A nanobody against a four helix bundle protein from Polyangium

The starting design was a nanobody of 117 residues that sat with all three CDR loops against the helices of its target, a four helix bundle protein from Polyangium. Every structure and binding effect described here was computed, and none was measured.

The target sequence: MAGDAAGVAEQIERKDSDLARQLRRAMHSVALNTAEGAGNVAGHKRQRYQSALGSACEVLACIQVAQAMRYIGGVDARVLERMDHVIATLGRLVYRRTS

The starting nanobody: QVQLVESGGGLVQAGDSLRLSCAASGRLFRIYKMGWFRQAPGKERERVASIRVLTGRTDYADSVKGRFTISRDNAKRTLYLQMNTLKPEDTAVYYCAAQLYSGAIYWGQGTQVTVSS

Residues are numbered sequentially along each chain, with no antibody scheme. In the binder's CDR1, F29 lay against target C57 and L60, R30 against C57, and Y32 against D84. In CDR2, L54 and T55 covered the area around target L80, while R52 formed salt bridges with target E81 and D84, and R57 with E81. In CDR3, Y101 reached from target L60 to A88, and S102 touched target Y95. Each variant was built on the best design so far and compared with it.

What the first variant, Y101R, did to predicted binding was reduce it sharply. The binder's tyrosine had rested against target L60, D84, I87 and A88 and made a hydrogen bond to D84. With arginine, no reliable pose emerged. A positive charge might seem suited to an aspartate, but this largely nonpolar patch probably needed the ring.

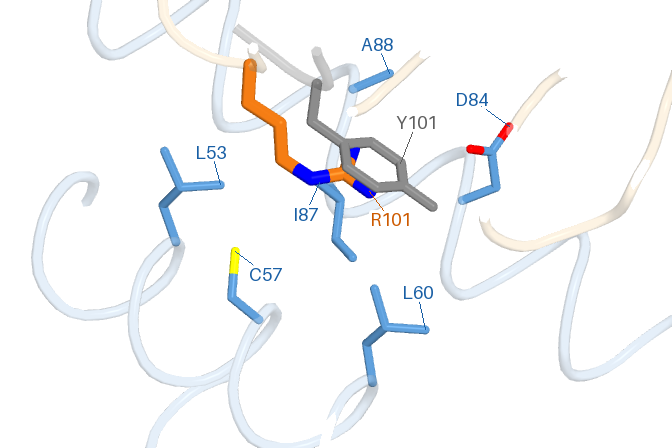
Y101R, with the old side chain in gray, the new one in orange, and target L53, C57, L60, D84, I87 and A88 in blue. The close-ups each come from a single predicted structure, whose polar contacts are dashed; the text counts only contacts that most of the models share.

Next came T55Y, predicted to bind more loosely than the starting design. The small CDR2 threonine had fitted against target L80, E81 and D84. The variant could not be placed with confidence, so crowding by the much larger tyrosine was only a plausible explanation.

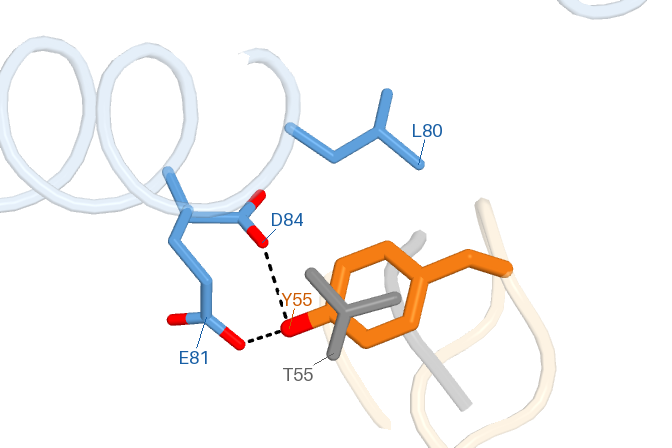
T55Y beside target L80, E81 and D84.

As a result of Y32H, computed affinity held about level. The CDR1 tyrosine had leaned on target D84, and histidine made a hydrogen bond to it instead. Elsewhere, the backbone of binder F29 gained a hydrogen bond to target Q64, while binder R52 lost its salt bridge to E81. These changes may have cancelled out, and the substitution was not kept.

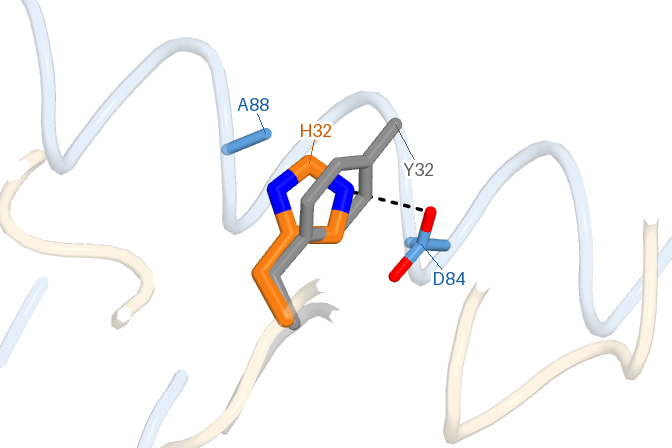
Y32H with target D84 and A88.

The binder with L54H was expected to bind less avidly than the starting design. This CDR2 leucine had nestled against target L60, L80 and D84, whereas the histidine variant had no dependable pose. A polar ring was probably a poorer partner for the two target leucines.

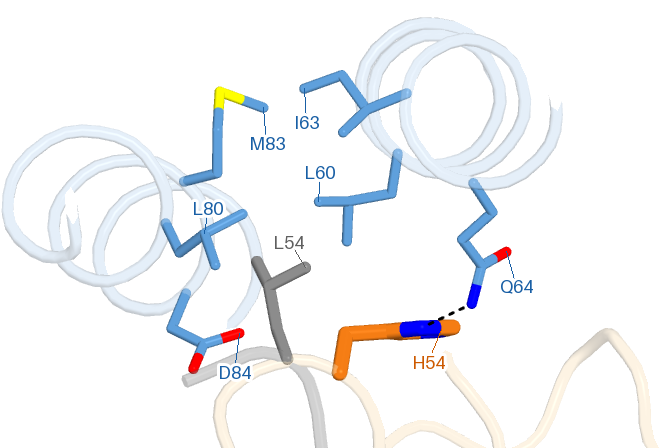
L54H among target L60, I63, Q64, L80, M83 and D84.

The effect of Y32R on predicted binding was to improve it. Where tyrosine had simply rested against target D84, arginine formed a salt bridge with it and also reached A88. Binder R52 lost its salt bridge to target E81, but the new charge pair and the longer reach apparently outweighed that. Y32R was carried forward in the best design so far.

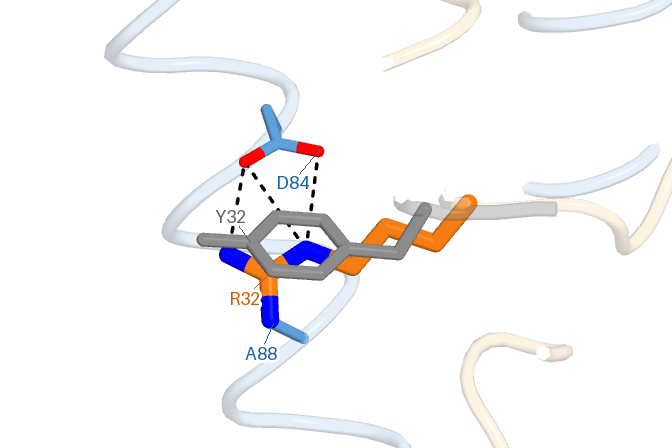
Y32R with target D84 and A88.

For L54V, the prediction was looser binding than the best design so far. In that design, the binder's leucine touched target L60, L80, M83 and D84. Valine kept the other contacts but lost M83. It is just as nonpolar in character but one carbon shorter, which suggested that reach mattered here.

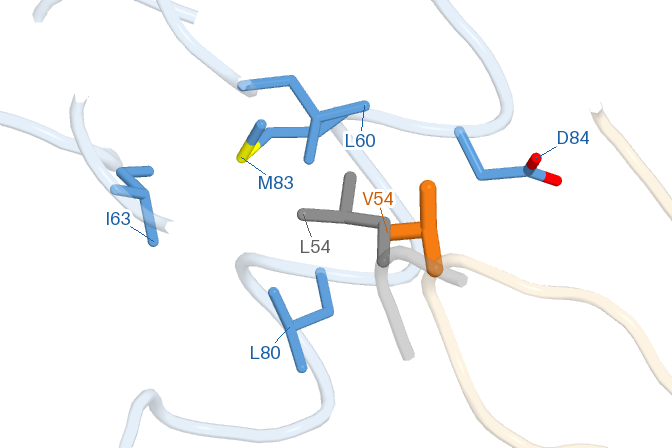
L54V among target L60, I63, L80, M83 and D84.

As a result of L54S, modelled affinity fell steeply. Leucine's contacts with target L60, L80, M83 and D84 gave way to an uncertain pose. Serine is both small and polar, and it presumably left this hydrophobic patch poorly covered.

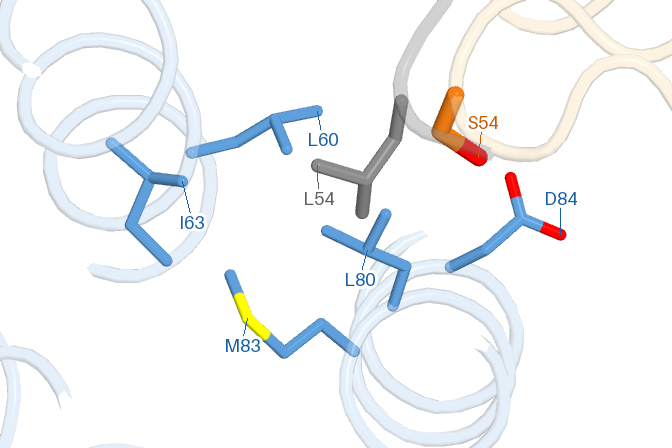
L54S among target L60, I63, L80, M83 and D84.

The binder with Y101K was expected to bind far less avidly than the best design so far. No trustworthy pose was found to replace the tyrosine's packing and its hydrogen bond to target D84. As with arginine, a flexible, charged chain seemed a poor substitute for a flat ring lying over target L60, I87 and A88.

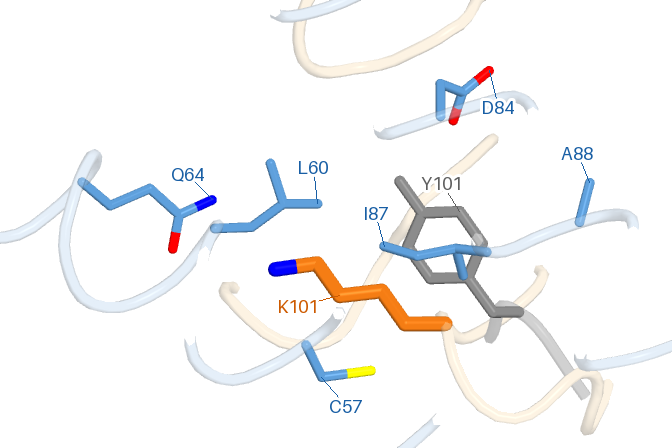
Y101K with target C57, L60, Q64, D84, I87 and A88.

What L54K did to computed binding was weaken it greatly. Lysine had the length to replace leucine, but it would have brought a charge toward target L60, L80 and M83. The cost of burying that charge may have exceeded any attraction to nearby D84, although the variant gave no reliable pose to confirm this.

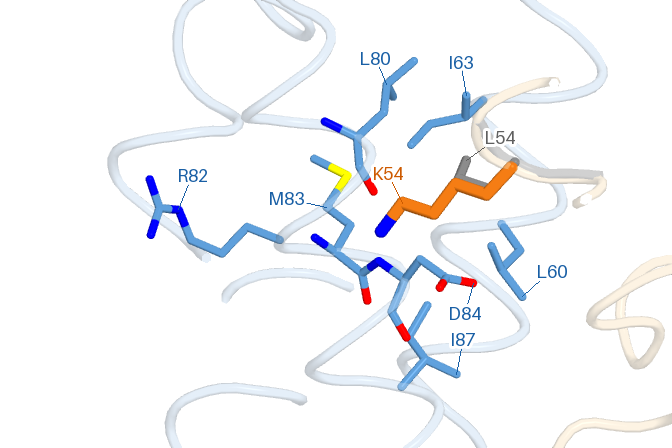
L54K laid onto the earlier design's pose, with target L60, I63, L80, R82, M83, D84 and I87.

Then came R32F, predicted to be far looser than the best design so far. The binder's arginine had paired with target D84 and touched A88, and the phenylalanine variant could not be placed with any certainty. The likely trouble was that phenylalanine offers a carboxylate neither an opposite charge nor a hydrogen bond.

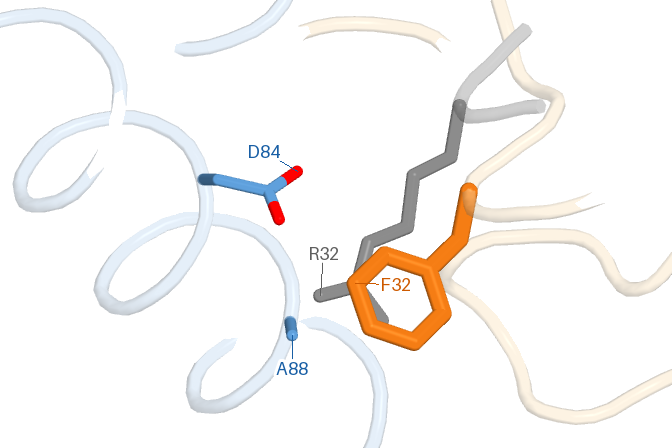
R32F with target D84 and A88.

With R30K, predicted affinity stayed about where it was. Arginine at this CDR1 position had lain against target C57, and lysine did the same. One long, positive side chain evidently served about as well as the other, and the arginine was retained.

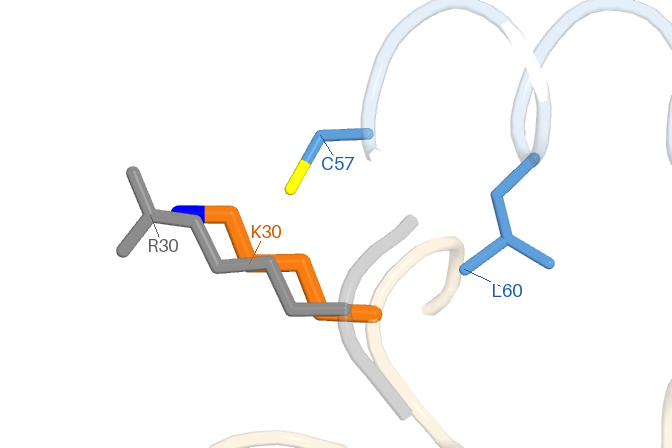
R30K beside target C57 and L60.

The binder with F29V was expected to bind more avidly than the best design so far. By this stage, the CDR1 phenylalanine only grazed target C57, L60 and Q64. Valine settled against L60 and A61, and its backbone made a hydrogen bond to Q64. The smaller side chain probably let the loop sit closer to the helix. F29V was carried forward alongside Y32R.

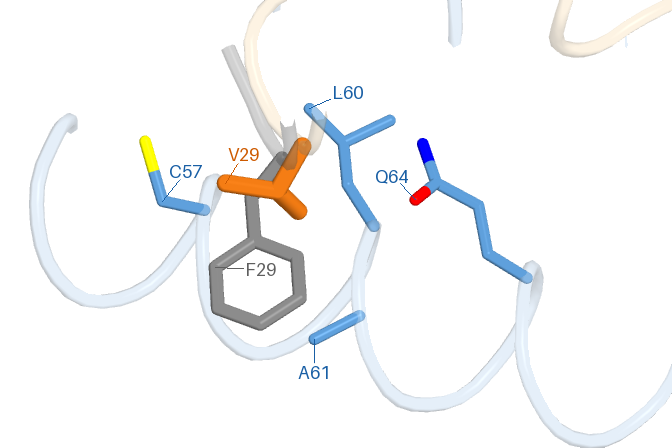
F29V with target C57, L60, A61 and Q64.

What R30M did to modelled binding was strengthen it. Arginine had touched only target C57, while methionine spread across L53, C57 and L60. Binder V29 also picked up a contact with C57, and binder R32 lost its packing against D84 while keeping the salt bridge. A flexible, uncharged chain seemed to suit this nonpolar stretch better than arginine or lysine. R30M joined Y32R and F29V in the best design so far.

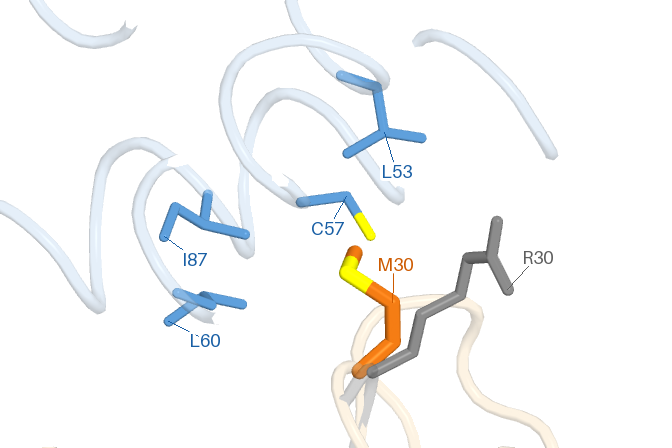
R30M with target L53, C57, L60 and I87.

For G103P, predicted binding was hard to tell apart from that of the best design so far. The CDR3 glycine had made no lasting contact with the target, and proline merely brushed target G91. So light a touch apparently added little, and the substitution was left behind.

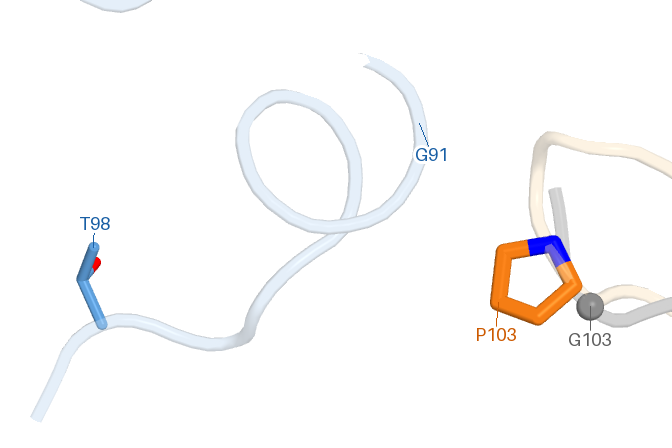
G103P near target G91 and T98.

As a result of Y101W, computed affinity dropped sharply. Tryptophan still lay against target L60, I87 and A88 and touched D84, but the tyrosine's hydrogen bond to D84 was gone. CDR1 suffered too, as binder V29 lost its backbone hydrogen bond to Q64 and binder M30 lost contact with L53 and L60. The larger ring, besides lacking the hydroxyl, may have shifted how the nanobody sat.

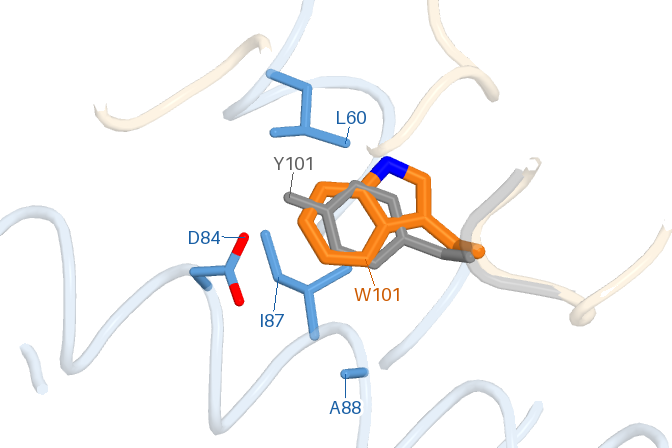
Y101W with target L60, D84, I87 and A88.

The binder with A104Y was expected to bind about as avidly as the best design so far. Neither alanine nor tyrosine at this CDR3 position kept in contact with the target, so the added ring seemed to have nothing to rest on. Binder R32 regained its packing against target D84 with no clear benefit, and the alanine stayed.

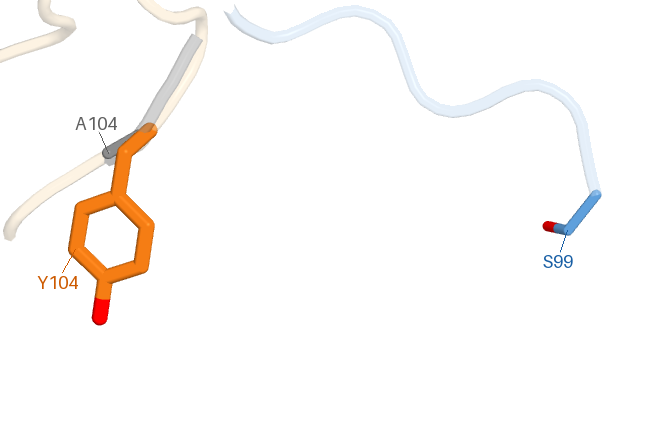
A104Y with target S99.

What I105L did to predicted binding was essentially nothing. Neither the isoleucine nor the leucine at this CDR3 position engaged the target consistently, which probably explained why exchanging two such similar residues mattered so little. The substitution was not kept.

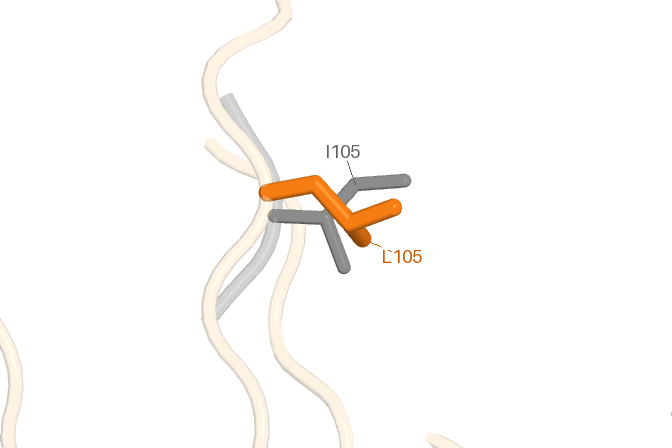
I105L, with no target residue close enough to be drawn.

The best design overall was F29V+R30M+Y32R, with all three substitutions in CDR1. It was predicted to bind far better than the starting nanobody, and its interface was modelled with confidence.

The final sequence: QVQLVESGGGLVQAGDSLRLSCAASGRLVMIRKMGWFRQAPGKERERVASIRVLTGRTDYADSVKGRFTISRDNAKRTLYLQMNTLKPEDTAVYYCAAQLYSGAIYWGQGTQVTVSS

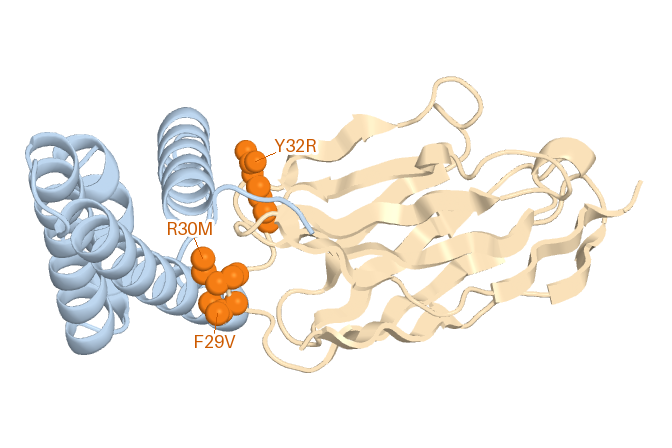
The whole final complex, with the target in pale blue, the binder in pale orange and the side chains of F29V+R30M+Y32R as orange spheres.

Taken together, the predictions favored a binder that covered the target's nonpolar helix surfaces closely and supplied partners for the acidic residues beside them. Target D84 was the polar hub, taking salt bridges from binder R32 and R52 and a hydrogen bond from Y101, while binder R57 paired with target E81. Arginine was the best residue tried at binder position 32, even though it ended up near the like charge of target R92.

Target L60 was the nonpolar hub, shared by binder V29, M30, L54 and Y101. Here the predictions favored a compact hydrophobic residue at position 29, with its backbone bonded to target Q64, and a long, flexible nonpolar one at 30, reaching target L53. At 54 they favored leucine, which in the final design touched target L60, I63, L80, M83 and D84. At 101 they favored tyrosine, whose ring and hydroxyl served both kinds of surface at once.

The choices to avoid, by these predictions, were a shorter, polar or charged residue at binder position 54, a positive charge or a larger ring at 101, a bulky aromatic in place of threonine at 55, and a purely nonpolar ring at 32. The substitutions tried at positions 103 to 105, which had little or no contact with the target, made no clear difference. The computed gains came from matching size and charge to the surface at positions that already faced it.